The target was a Fusarium protein annotated only as "Chromosome 4, complete genome", possibly a single domain of it, with the sequence: MAVITALQKYVREHVLVTWLTETFGGRDTGVWSIEELVGGKDGTWKVTSPEAITEDQQTILAEKSQPKRALTFGAKK

The starting binder was a nanobody (VHH) with the sequence: QLQLVESGGGLVQAGGSMRLSCAASRNDDISSMGWHRQAPGKQRELVAKITSGGTVYADSVKGRFTISRDNTKNTVYLQMNSLKVEDTAVYYCAAFERNGVDIYWGQGTQVTVSS

The site comprised helical stretches of the target around Trp19 to Phe24 and Gln57 to Leu61, with loop residues including Gly26, Pro50 and Glu51. The nanobody's CDR3 lay against the helices and its CDR2 faced target Glu51, while its framework residues His36, Arg44 and Leu46 hydrogen-bonded to the target backbone between Glu22 and Gly26. Numbering runs sequentially along each chain and follows no antibody scheme. All structures and effects on binding described here came from computation, not experiment.

The V101Y variant was predicted to bind more weakly than the start. In CDR3, Val101 had nestled among target Trp19, Gln57, Ile60 and Leu61, its backbone hydrogen-bonded to Trp19. The tyrosine variant could not be placed reliably, so a poor fit of the ring in this largely hydrophobic patch is only an inference.

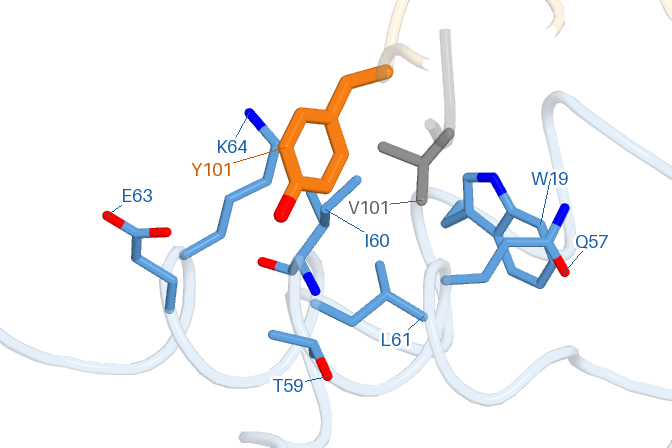
V101Y laid onto the earlier pose, with the old side chain gray, the new one orange, and target residues including Trp19, Ile60 and Leu61 blue. Each close-up shows one of several predicted models, with close polar atoms joined by dashes; a bond that most other predictions lack is treated as absent in the text.

K49N, in CDR2, also weakened predicted binding. Lys49 had formed a salt bridge with target Glu51, which a short, neutral asparagine cannot reproduce. That is a likely cause, although no dependable model of the complex emerged.

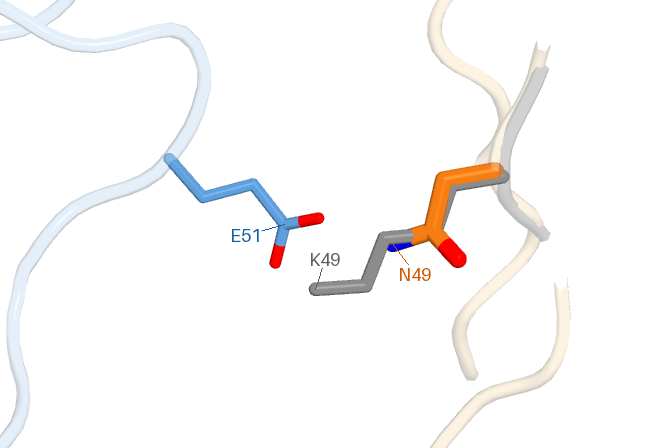
K49N laid onto the earlier pose, beside target Glu51.

With T51S, the nanobody was predicted to bind more tightly, and the mutation was kept. Thr51 in CDR2 had only grazed target Glu51, and serine, a methyl group smaller, made no lasting contact with the target. The contacts do not explain the gain.

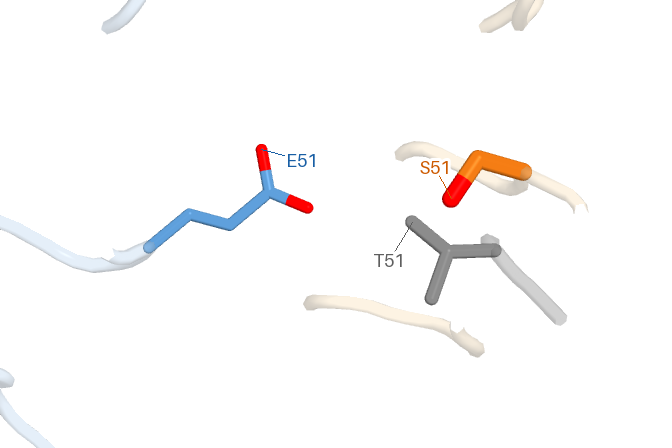
T51S near target Glu51.

Adding F96W gave a variant predicted to bind much more tightly, and it became the best design so far. Phe96 in CDR3 had made only glancing contact with target Thr23, whereas tryptophan both packed against it and formed a hydrogen bond. The indole offers a broader face and an NH donor, which plausibly suit a threonine's mix of nonpolar and polar surface. Elsewhere, binder Asp102 gained a salt bridge with target Lys64.

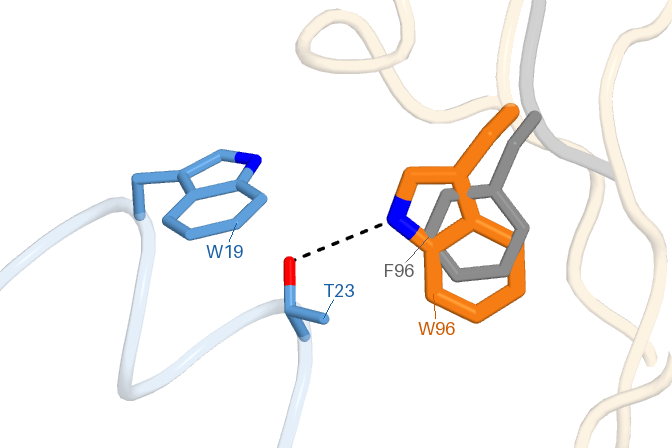
F96W with target Trp19 and Thr23.

On this T51S/F96W background, V101G was predicted to bind much more weakly. Val101 had been touching target Lys64 as well as Trp19, Gln57, Ile60 and Leu61. Glycine leaves no side chain to fill that space and may loosen the loop, though the variant gave no trustworthy pose to confirm this.

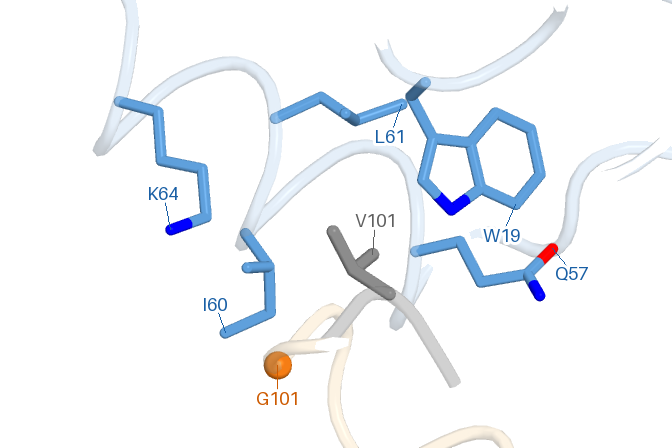
V101G laid onto the earlier pose, among target Trp19, Gln57, Ile60, Leu61 and Lys64.

Much weaker binding was also predicted for W96Y. Tyrosine lost the hydrogen bond to target Thr23 and scarcely reached that residue, suggesting that its hydroxyl could not stand in for the indole NH. Binder His36 picked up packing against Thr23 but lost its bond to the target Glu22 backbone, and binder Asn99 and Gly100 let go of target Ile60 and Gln57, respectively.

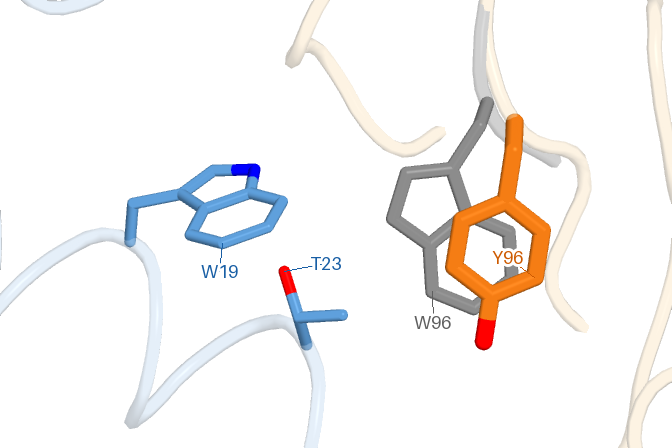
W96Y beside target Trp19 and Thr23.

The W96L variant was likewise predicted to bind far more weakly, and its placement was uncertain. Leucine has neither a ring nor a side-chain donor for target Thr23, so hydrophobicity alone seemed insufficient here.

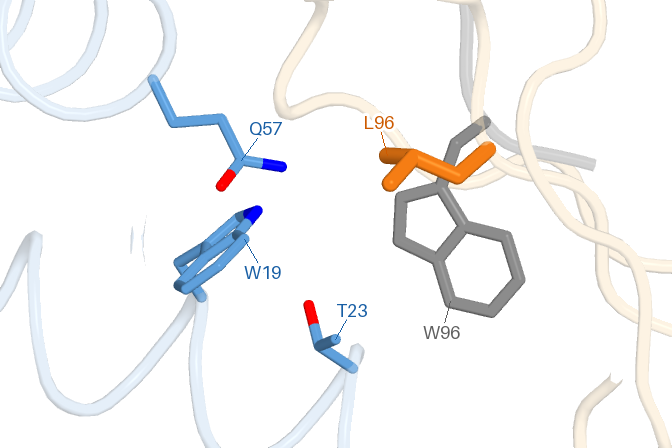
W96L with target Trp19, Thr23 and Gln57.

V101L caused a large drop in predicted binding. Leucine still lay against target Trp19, Ile60, Leu61 and Lys64, but lost the contact with Gln57 and the backbone hydrogen bond to Trp19. Its neighbours suffered too: Gly100 lost its bond to target Gln57, and Asp102 its salt bridge with target Lys64. The longer, differently branched side chain probably disturbed how the loop sat.

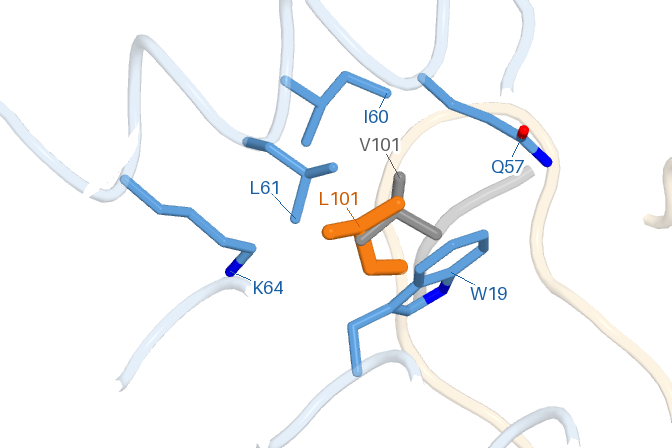
V101L among target Trp19, Gln57, Ile60, Leu61 and Lys64.

N99E, in CDR3, was predicted to bind more weakly than the best design so far. Asn99 had rested on target Ile60. Glutamate kept that contact and made a backbone hydrogen bond to target Gln57, while binder Gly100 lost its own. It also pressed against target Asp56, and repulsion between the carboxylates may have outweighed the added packing.

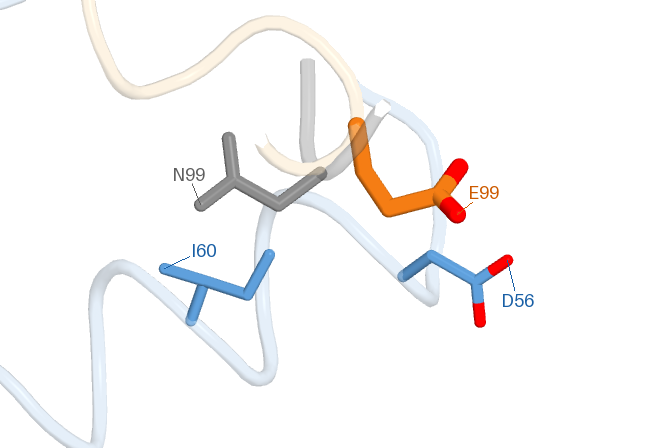
N99E near target Asp56 and Ile60.

For N99I, the prediction was much weaker binding. Isoleucine might seem a natural partner for target Ile60, but no reliable pose was found. Together with the glutamate result, this hinted that the position prefers a small, neutral, polar residue.

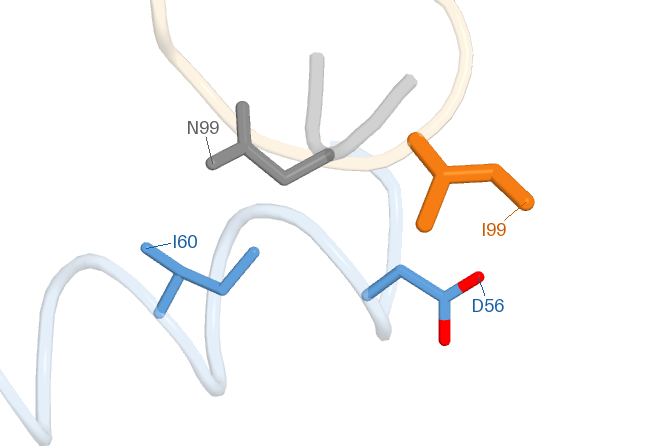
N99I near target Asp56 and Ile60.

The G100S variant was predicted to bind far more weakly, even though this CDR3 position kept its backbone hydrogen bond to target Gln57. The nanobody shifted, bringing its Ser51 to target Glu51 and its Asn99 to target Asp56. In the framework, His36 lost its bond to the target Thr23 backbone, and Gln43 lost its packing against target Gly26 and its bond to the Asp28 backbone. Even a small side chain here appeared to unsettle distant contacts.

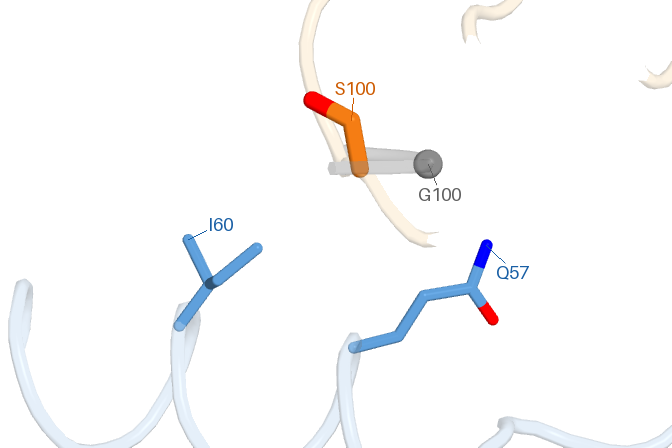
G100S beside target Gln57 and Ile60.

K49R sharply weakened predicted binding. Arginine preserved the packing and salt bridge with target Glu51, but binder Gln43 and Leu46 lost their hydrogen bonds to the backbone of target Asp28 and Phe24, respectively. Positive charge was apparently not enough, and the bulkier guanidinium may have been accommodated at the framework's expense.

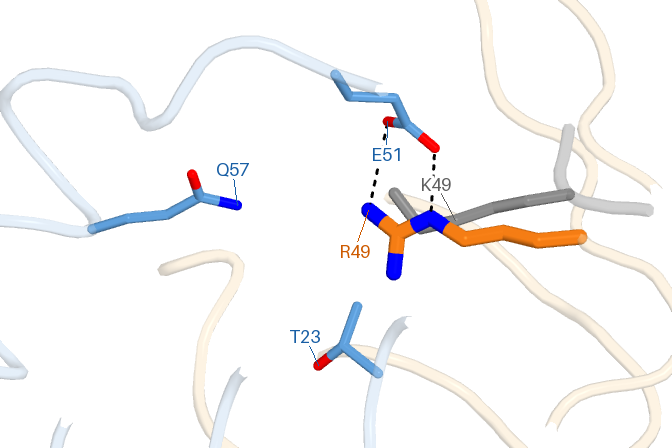
K49R with target Thr23, Glu51 and Gln57.

V101Y, now on the T51S/F96W background, was predicted to bind more weakly. The ring contacted target Trp19, Ile60, Leu61 and Lys64, but without valine's backbone bond to Trp19 or its contact with Gln57. Binder His36 and Trp96 also lost hydrogen bonds to target Glu22 and Thr23, respectively, and the salt bridge from binder Asp102 disappeared.

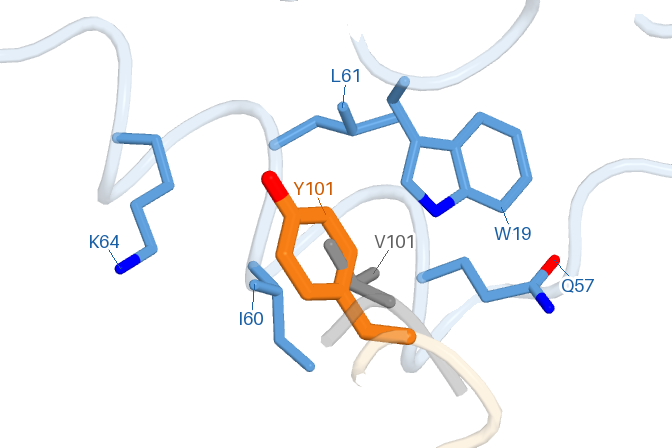
V101Y among target Trp19, Gln57, Ile60, Leu61 and Lys64.

Predicted binding also fell with D102Y. This CDR3 mutation traded the salt bridge with target Lys64 for packing against Ile60. Along the loop, Asn99 reached target Asp56, Gly100 switched its backbone bond from target Gln57 to Trp19, and Val101 lost touch with Lys64. The new contacts seemingly did not repay the loss of the charge pair.

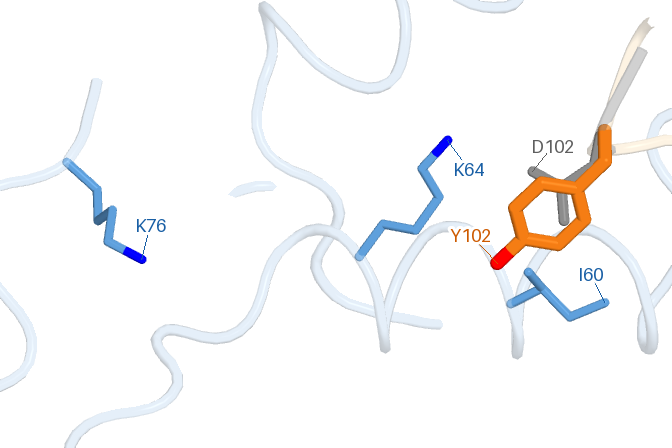
D102Y with target Ile60, Lys64 and Lys76.

With G100Y, the nanobody was predicted to bind much more weakly. Tyrosine only brushed target Gln57 and Ile60, and the backbone bond to Gln57 was gone, as was the bond from binder Gln43 to target Asp28. Since serine had also fared badly, the loop may depend on glycine's small size or backbone freedom.

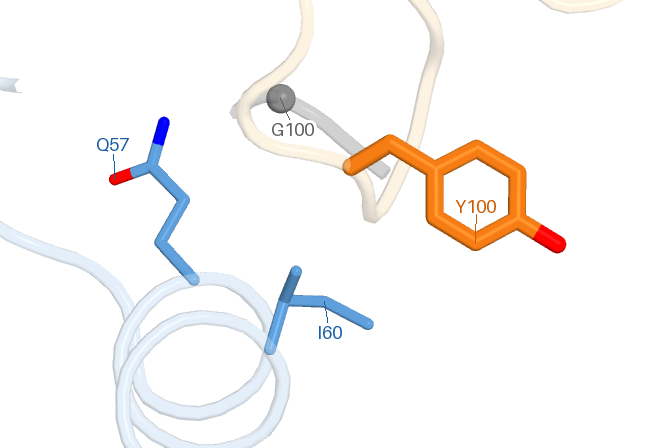
G100Y beside target Gln57 and Ile60.

I103P, too, was predicted to bind far more weakly. Ile103 in CDR3 had covered target Glu22 and Thr23, whereas proline reached only Glu22. The pose moved, perhaps because proline constrains the backbone. Binder Leu46, Ser51 and Asn99 found new contacts with target Gly25, Glu51 and Thr54, respectively, but binder His36 lost its bond to Thr23, and Gln43 its hold on target Gly26 and Asp28.

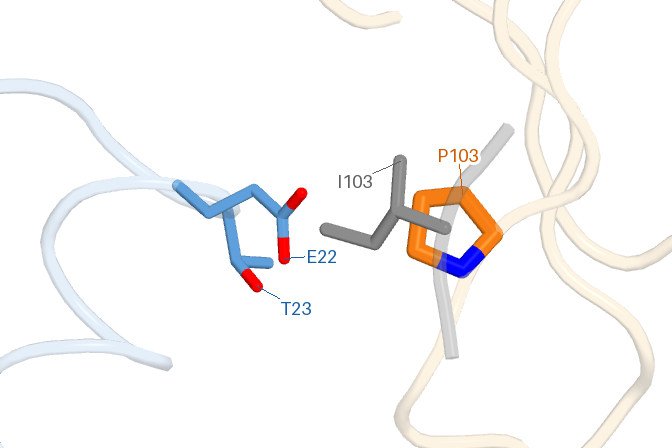
I103P against target Glu22 and Thr23.

The V101E mutation led to much weaker predicted binding and left the pose unresolved. It presumably put a carboxylate where valine had met target Trp19, Ile60 and Leu61, a costly place to strip water from a charge even with target Lys64 nearby.

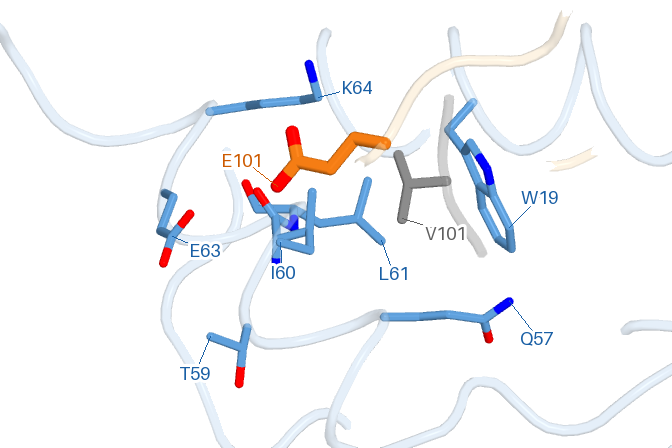
V101E laid onto the earlier pose, with target residues including Trp19, Ile60, Leu61 and Lys64.

V56T, in CDR2, was predicted to bind more tightly and was carried forward. Val56 had packed against target Glu51, and threonine kept that contact while adding a hydrogen bond to it. Swapping a methyl for a hydroxyl preserves the branched shape, so the gain probably came from giving the glutamate a polar partner.

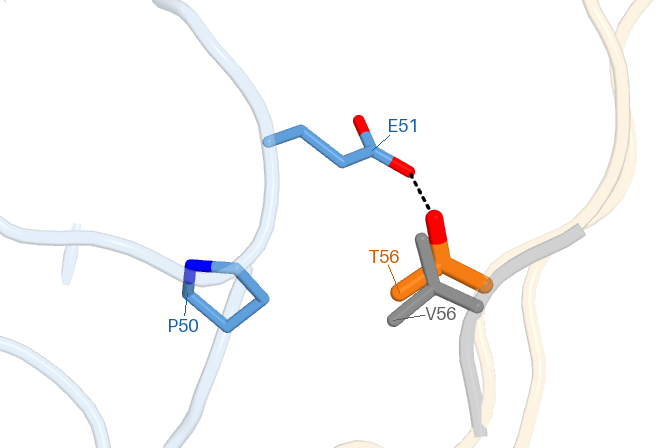
V56T beside target Pro50 and Glu51.

Placed on T51S/V56T/F96W, V101Y was again predicted to bind more weakly. Tyrosine lay against target Trp19, Ile60, Leu61 and Lys64 but gave up the Gln57 contact and the backbone bond to Trp19. Binder His36 lost its bond to target Glu22, and binder Asp102 its salt bridge. Tyrosine had cost less than the smaller leucine, so shape probably mattered here as well as size.

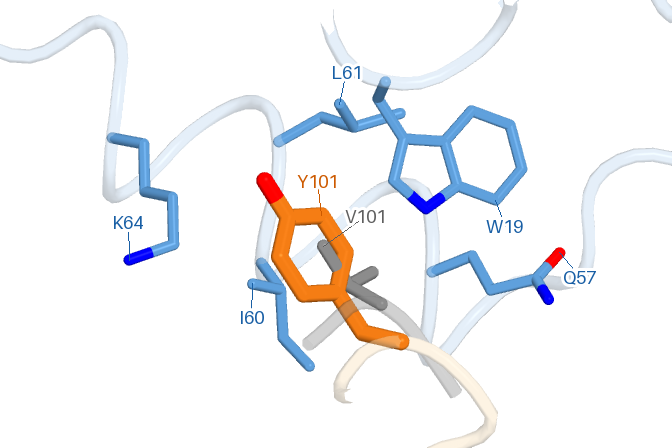
V101Y with target Trp19, Gln57, Ile60, Leu61 and Lys64.

The best design overall was T51S/V56T/F96W, which had a confidently modelled interface and was predicted to bind much more tightly than the start. Its sequence was: QLQLVESGGGLVQAGGSMRLSCAASRNDDISSMGWHRQAPGKQRELVAKISSGGTTYADSVKGRFTISRDNTKNTVYLQMNSLKVEDTAVYYCAAWERNGVDIYWGQGTQVTVSS

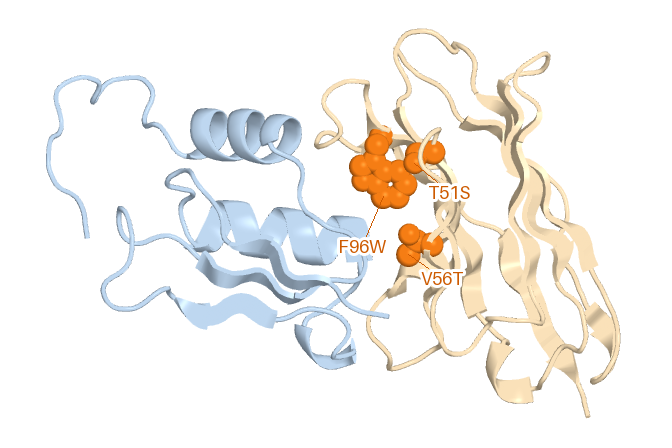
The whole final complex, with the target pale blue, the binder pale orange and the side chains of T51S/V56T/F96W as orange spheres.

Against this target, the predictions favored a closely fitted CDR3: tryptophan at 96 to pack against and hydrogen-bond to target Thr23, a compact valine at 101 among target Trp19, Ile60 and Leu61, and aspartate at 102 opposite target Lys64, supported by the binder's Asn99, Gly100 and Ile103. In CDR2 they favored meeting target Glu51 with lysine at 49 and a threonine hydroxyl at 56, and preferred serine at 51 for reasons that remained unclear. They disfavored smaller substitutes for the tryptophan, side chains at 100, an acid or isoleucine at 99, proline at 103 and every replacement tried at 49 and 101, even conservative ones. New contacts generally did not pay when the framework's His36, Gln43 or Leu46 lost hydrogen bonds to the target backbone, so the predictions favored designs that left those bonds intact.